A glutamate on one of the target's helices meets the starting binder through both a salt bridge and a backbone hydrogen bond. The target is a DUF2489 domain-containing protein from Sphingomonadaceae, and its partner is a 93-residue minibinder.

Target sequence: MSLNAIDIEQARERISVMANAMLSGDCSYIEGVRTICGLFQRARVDRFAEPFITFVAIDSETDAVPVSKVREQWHSDAKVKFETEWNEAESYAKLVGEPACRAAIAWVRQHPTYGS

Starting binder: SAADLKLVIRFDVPASEARALLESVAAEIEEELRSLGADYRFVPDGNELIGELADPDREPALSPPAAIVRIREHLDTMPELRDIRSKIFVKPN

This is the structural model for those sequences.
Amino acid sequence: MSLNAIDIEQARERISVMANAMLSGDCSYIEGVRTICGLFQRARVDRFAEPFITFVAIDSETDAVPVSKVREQWHSDAKVKFETEWNEAESYAKLVGEPACRAAIAWVRQHPTYGS
Amino acid sequence: SAADLKLVIRFDVPASEARALLESVAAEIEEELRSLGADYRFVPDGNELIGELADPDREPALSPPAAIVRIREHLDTMPELRDIRSKIFVKPN
Repeated sequence: MSLNAIDIEQARERISVMANAMLSGDCSYIEGVRTICGLFQRARVDRFAEPFITFVAIDSETDAVPVSKVREQWHSDAKVKFETEWNEAESYAKLVGEPACRAAIAWVRQHPTYGS
Repeated sequence: SAADLKLVIRFDVPASEARALLESVAAEIEEELRSLGADYRFVPDGNELIGELADPDREPALSPPAAIVRIREHLDTMPELRDIRSKIFVKPN
């Protein structure tokens, strides 16, 4: 297996690990999608092909929602408004993201990076 | 399935002032998606556009997430929306 194939395989495995974490509830869909989208180029996947375009759609429509670390710095009134918007965004992200996660895990299994 | 979901585009405008703008945007989005093989009808409801497949028995060429990406791209080109924020998401039918 070439070094390039090893790097690609490792990035694809990181996508699969993150997708499993989202399915198990160990990571939110909003945050998990941001991580997966950051892996597309390294993993040599087409961001506009299924199932990856679903992660693009989620990321695009949730990119303005702050993650938990930024949220801790806000005063209480902003926290209440943010929690409502975050819950709505996370609900949408889960609705379309759950089947996309299952498909991504299957895709990674079906596309091994043998000696290129 | 695409038939199990409706697309929702929510615009940051007062519902009482939204109708004419949203009818214009609906026509733009319908034509954009039709050119890509996805025949949706968008109907204004307050400050939202509600999009459903015109023929739920016919699978569109674009998945709902793919349609969302294309809708966002098209909305970003429309000058009348320059100062109007929007969100696109799906809901079950």

That glutamate is E61, which pairs with binder R72 in helix 2 and makes the backbone hydrogen bond with binder I88 in strand 4. The binder helix lays P65, A66, I68 and V69 across target I53, T54, V56, A57 and Y92, while the strand sets F89 against target Y92 and V90 against target Y92 and L95. Binder S63 hydrogen-bonds to target E50, and binder R10 forms a salt bridge with target E88.

Each trial mutates the best design so far. All structures and outcomes here are computed predictions about the interface, not measurements.

Trial 1 changes V to F at position 69, K to L at position 87 and V to T at position 90, and predicted affinity decreases sharply. Binder V69 had nestled among target I53, V56 and A57, and the variant cannot be placed reliably. A phenyl ring may crowd that patch, though the polar threonine could also suit target Y92 and L95 poorly.

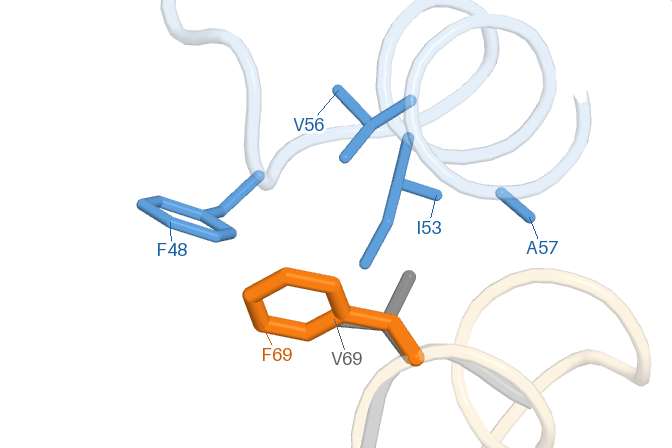
V to F at position 69, overlaid on the earlier pose, with the old side chain gray, the new one orange and target F48, I53, V56 and A57 blue. The close-ups each come from a single predicted structure, whose polar contacts are dashed; the text counts only contacts that most of the models share.

Trial 2 makes S to T at position 63 and A to K at position 66, for a large predicted loss. The serine had bonded to target E50 and the alanine had rested on target I53. No dependable binding geometry emerges, perhaps because a long, charged lysine fits badly where a methyl group met a hydrophobic surface.

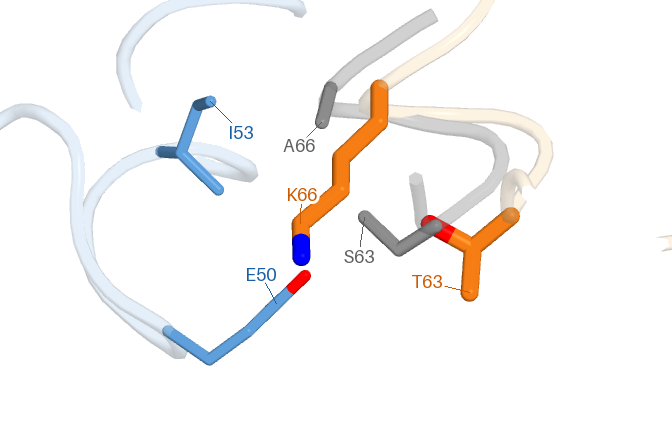
A to K at position 66 and S to T at position 63, with target E50 and I53.

Trial 3 combines R to H at position 10, I to V at position 68 and I to N at position 88. Predicted binding is much weaker. Histidine loses the salt bridge to target E88, and valine touches target A57 and E61 but no longer Y92. Asparagine adds a hydrogen bond to target E61, which apparently cannot compensate.

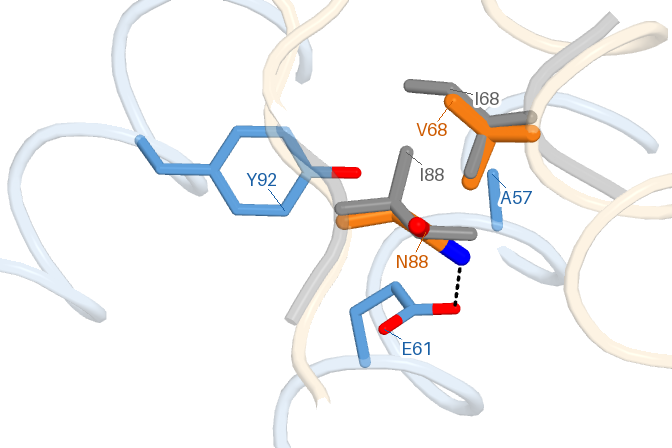
I to V at position 68 and I to N at position 88, with target A57, E61 and Y92.

In trial 4, R to K at position 85, F to W at position 89 and V to L at position 90 are disfavored by the calculation. Tryptophan keeps target Y92 and adds E88, leucine trades target L95 for V96, and lysine gives up a faint contact with target A64. Larger side chains reach new neighbors without improving the design, and the contacts do not show why.

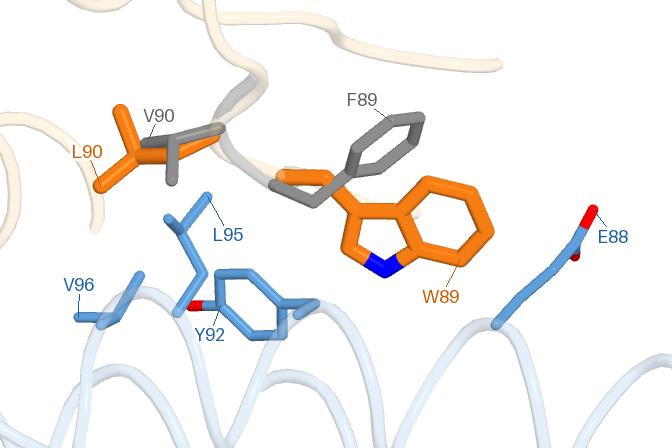
V to L at position 90 and F to W at position 89, with target E88, Y92, L95 and V96.

Trial 5 introduces A to V at position 67 and K to M at position 87, and predicted affinity decreases greatly. Binder position 67 has no stable contact either way. Methionine settles against target A89, and new contacts appear elsewhere, including a salt bridge from binder D12 to target K81. These do not explain the loss, although removing a positive charge near target E61 and E85 may contribute.

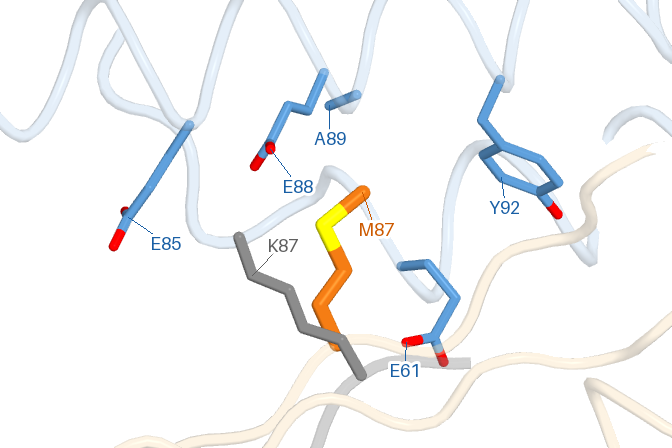
K to M at position 87, with target E61, E85, E88, A89 and Y92.

Trial 6 tests P to R at position 65, K to H at position 87 and K to F at position 91. The predicted loss is large, and the binder's placement becomes uncertain. Both lysines had only grazed the target, whereas proline lay against target T54. Its compact, rigid ring may suit the start of the binder helix better than a flexible arginine.

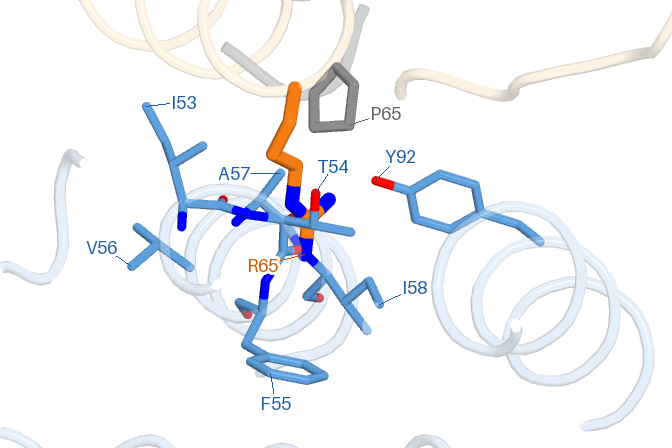
P to R at position 65, overlaid on the earlier pose, with target I53 through I58 and Y92.

With L to A at position 5 and P to M at position 92, trial 7 gives far weaker predicted binding. Both original residues only brushed target L95, yet the variant has no trustworthy docked arrangement. Such light contacts do not account for an effect this large.

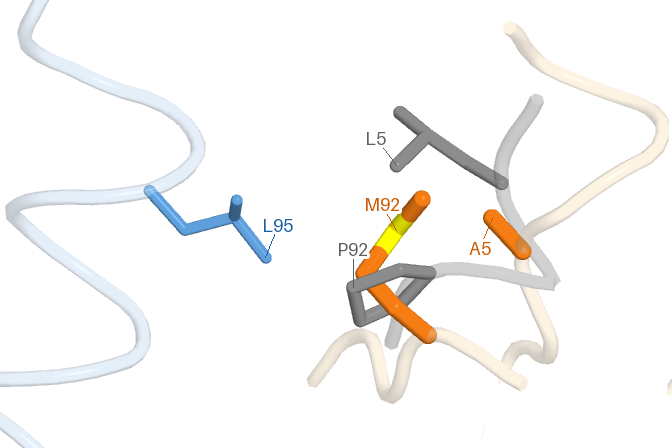
P to M at position 92 and L to A at position 5, with target L95.

Trial 8 brings I to G at position 68, R to H at position 72 and R to H at position 85, a set strongly disfavored by the calculation. No reliable complex is modelled. Glycine removes the side chain that met target A57 and Y92 and can destabilize a helix. Histidine, shorter than arginine and mostly neutral, is probably a poor substitute in the salt bridge to target E61.

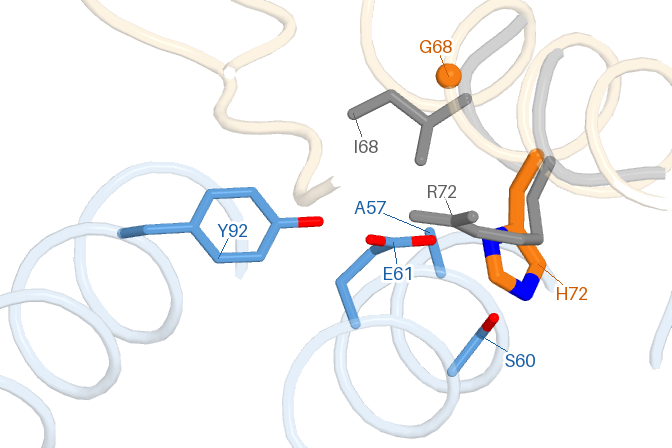
I to G at position 68 and R to H at position 72, overlaid on the earlier pose, with target A57, S60, E61 and Y92.

Trial 9 changes A to T at position 66, I to E at position 88 and K to M at position 91. Predicted affinity decreases steeply, leaving the binding mode unresolved. The new glutamate may be repelled by target E61, which the isoleucine had contacted, and the branched threonine may crowd target I53.

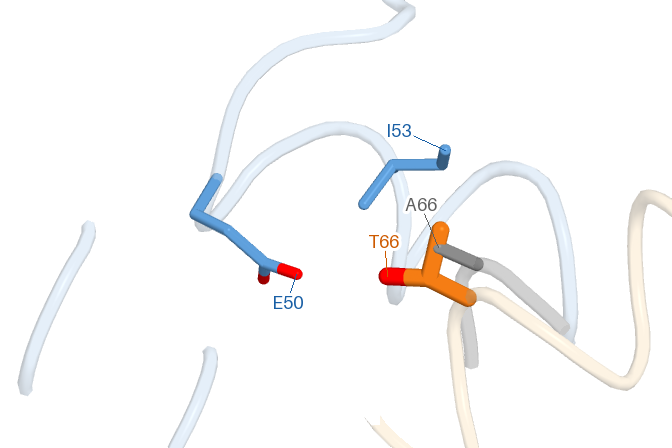
A to T at position 66, overlaid on the earlier pose, with target E50 and I53.

Trial 10 pairs L to R at position 5 with R to V at position 41, giving a large predicted loss. The new arginine lies more fully against target L95 than leucine did, while binder position 41 still lacks a stable contact. Elsewhere, binder I68 loses target Y92, hinting at a shifted helix without fully explaining the result.

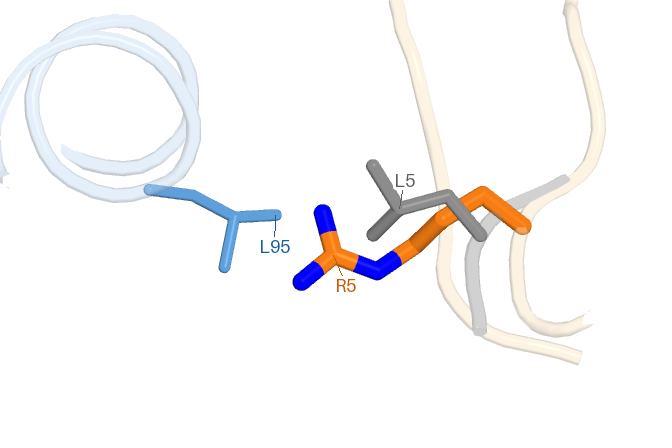
L to R at position 5, with target L95.

Trial 11 makes V to T at position 43 and E to V at position 52, and predicted affinity increases. Neither binder position, in strands 2 and 3 respectively, holds a contact with the target before or after. Threonine and valine both suit strands, so an indirect effect through the fold is possible. Both mutations are carried forward.

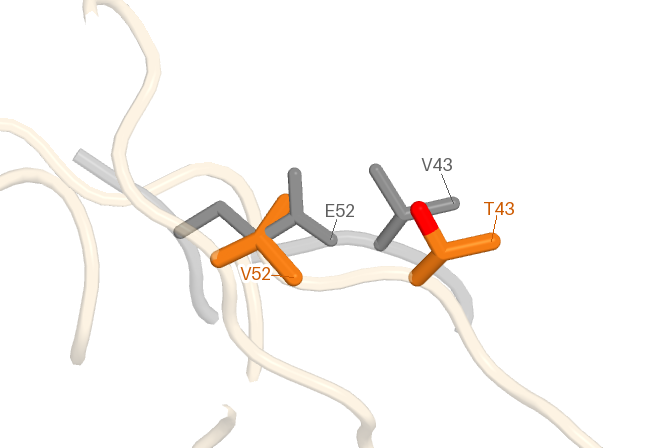
V to T at position 43 and E to V at position 52, with no target residue near enough to draw.

Trial 12 combines L to I at position 7, F to R at position 89 and K to W at position 91. Predicted binding is stronger. Arginine retains the phenylalanine's contact with target Y92, reaches target E88 and A89, and adds a salt bridge to E88 and a hydrogen bond to the backbone of target E61. Where lysine skimmed target L95, tryptophan spreads over target E88, S91 and Y92. Binder position 7 has no lasting contact in either form.

Arginine's long, charged side chain plausibly suits this mix of aromatic and acidic groups, and tryptophan offers a broad surface, but their effects are not separated. The gain comes even though binder R10 loses its salt bridge and binder V90 leaves target L95. All three mutations join the best design so far.

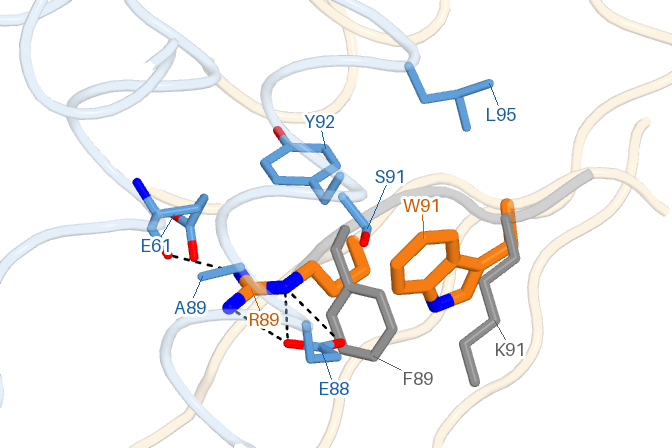
F to R at position 89 and K to W at position 91, with target E61, E88, A89, S91, Y92 and L95.

In trial 13, V to M at position 69, R to D at position 85 and R to W at position 89 produce a large predicted loss. The binder finds no convincing placement. Tryptophan cannot reproduce the salt bridge to target E88, and methionine may be too long for the valine's place among target I53, V56 and A57.

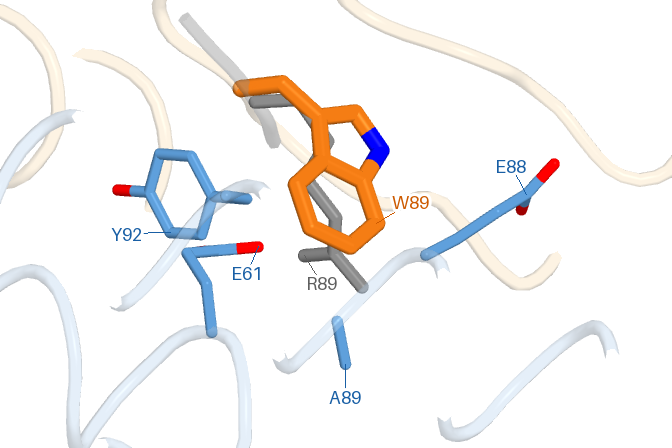
R to W at position 89, with target E61, E88, A89 and Y92.

Trial 14 tests I to T at position 68 and R to K at position 85, for a predicted gain. Threonine keeps target A57 and E61 but gives up Y92, and binder position 85 has no stable contact. Binder P65 now reaches target V96 and binder P92 meets target L95, while binder R89 leaves target A89. A smaller residue at 68 may let the binder settle differently, though neither mutation is tested alone. Both are kept.

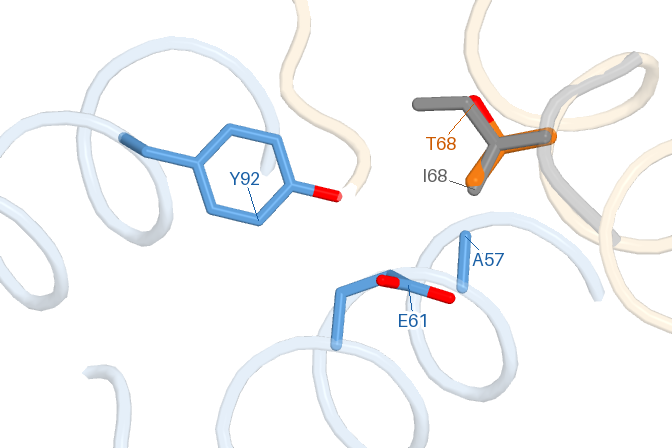
I to T at position 68, with target A57, E61 and Y92.

Trial 15 introduces V to R at position 69 and E to K at position 73. Predicted binding is far weaker, with no well-defined complex. The glutamate had only glanced off target F48, whereas valine sat among target I53, V56 and A57. Putting a bulky, charged group on that nonpolar patch is a likely cost.

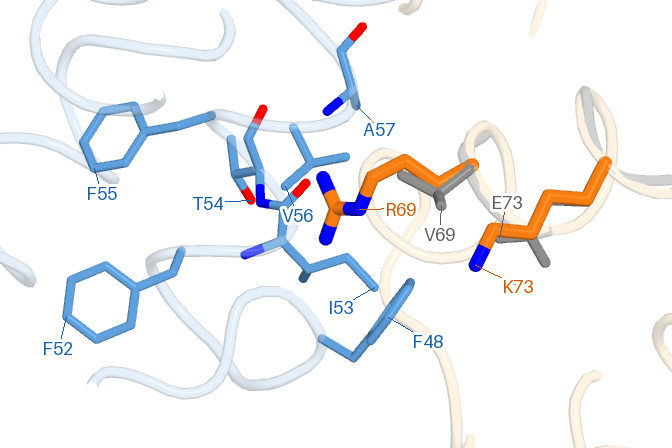
V to R at position 69 and E to K at position 73, overlaid on the earlier pose, with target F48 and F52 through A57.

Trial 16 changes S to D at position 63, R to N at position 89 and P to A at position 92, and the calculation strongly disfavors it. The new geometry is uncertain, but each mutation has a plausible cost. Aspartate brings a like charge toward target E50, asparagine cannot form the salt bridge to target E88, and alanine offers less surface to target L95.

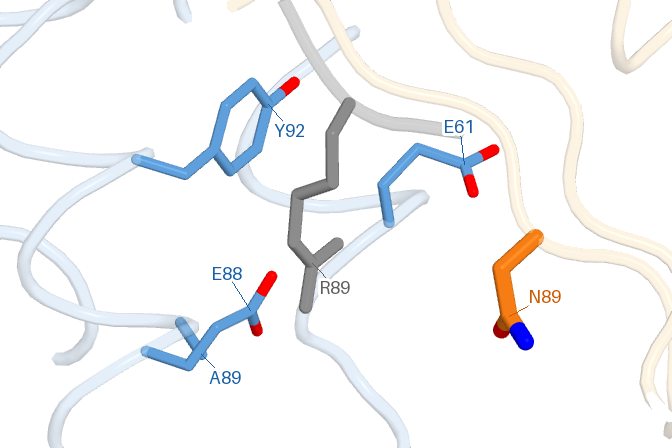
R to N at position 89, overlaid on the earlier pose, with target E61, E88, A89 and Y92.

With K to R at position 87 and R to I at position 89 in trial 17, predicted affinity decreases sharply. Both positions lose their salt bridges to target E88: the new arginine makes only marginal contacts, and isoleucine retains just target Y92. Binder T68 also leaves target A57 and E61. Binder R10 regains its pairing with target E88, apparently too little to offset these losses.

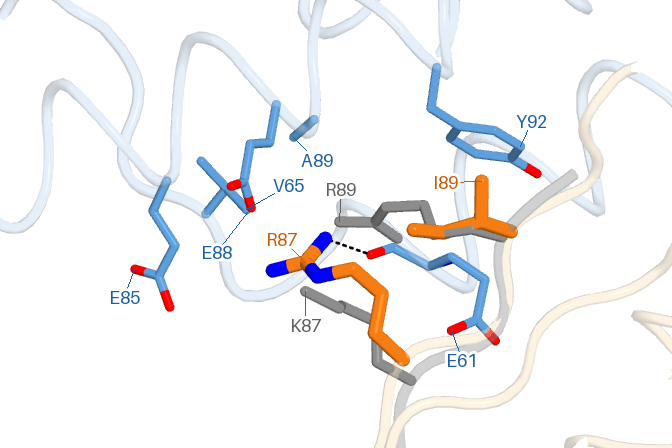
R to I at position 89 and K to R at position 87, with target E61, V65, E85, E88, A89 and Y92.

Trial 18 pairs A to V at position 67 with T to I at position 68, and predicted binding is weaker. Isoleucine keeps target A57 but loses E61, and valine makes no stable contact. Among other shifts, binder P65 trades target V96 for I53, which binder A66 no longer touches. This fits a preference for threonine at 68, but valine at 67 also accompanied the loss in trial 5, so either could be responsible.

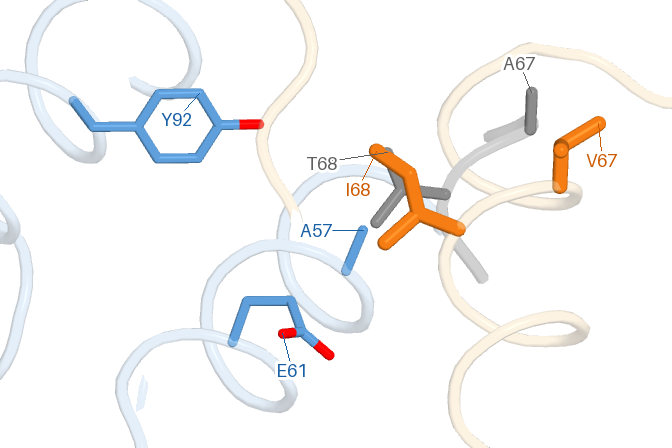
T to I at position 68 and A to V at position 67, with target A57, E61 and Y92.

Trial 19 makes R to L at position 70 and R to H at position 72, for a large predicted loss. The variant cannot be positioned with confidence. Binder R70 had only light contact with target F48, so losing the salt bridge from binder R72 to target E61 seems the likelier cause, consistent with trial 8.

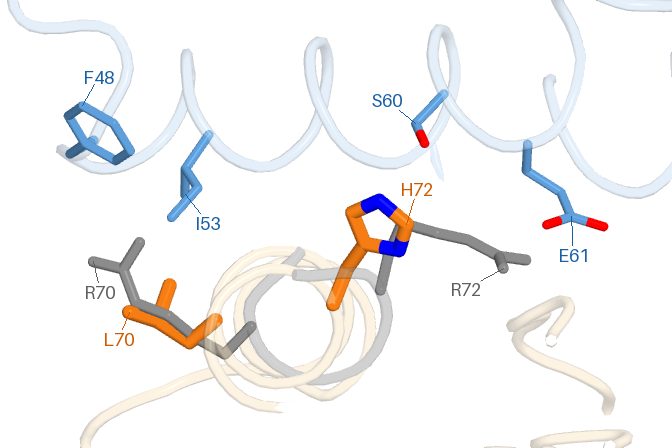
R to H at position 72 and R to L at position 70, with target F48, I53, S60 and E61.

The best design overall comes from trial 14 and carries I7, T43, V52, T68, K85, R89 and W91, accumulated in trials 11, 12 and 14. Its predicted binding is far stronger than the starting design's, and its interface is modelled with confidence.

Final binder: SAADLKIVIRFDVPASEARALLESVAAEIEEELRSLGADYRFTPDGNELIGVLADPDREPALSPPAATVRIREHLDTMPELRDIKSKIRVWPN

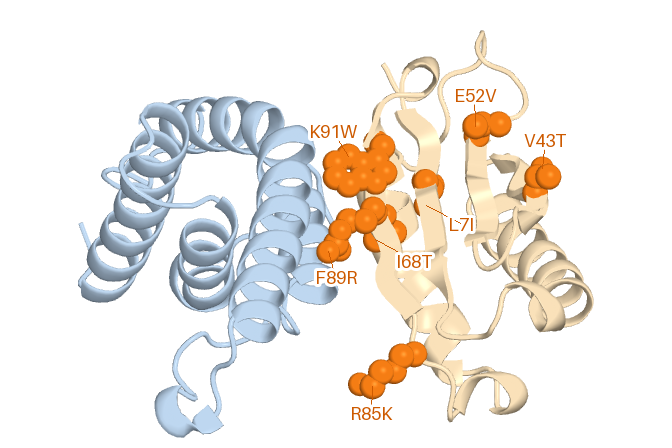
The whole final complex, with the target pale blue, the binder pale orange and side chains that differ from the start as orange spheres.

Against this target, the predictions favor a helix with compact side chains: binder P65, A66, T68 and V69 over target I53, T54, V56, A57 and V96. Polar contacts flank this patch, with a small hydrogen-bonding residue, binder S63, for target E50 and a long positive one, binder R72, for target E61.

Along strand 4, they favor positive charge alongside nonpolar surface. Binder K87 and R89 pair with target E88, binder I88 and R89 hydrogen-bond with target E61, and binder V90, W91 and P92 together cover target S91, Y92, L95 and V96.

The predictions argue against larger side chains at binder positions 65, 66 and 69, valine at 67, acidic residues at 63 or 88, and removing the positive charge at 72, 87 or 89. Because every trial changes more than one residue, these preferences are inferred from combinations of mutations.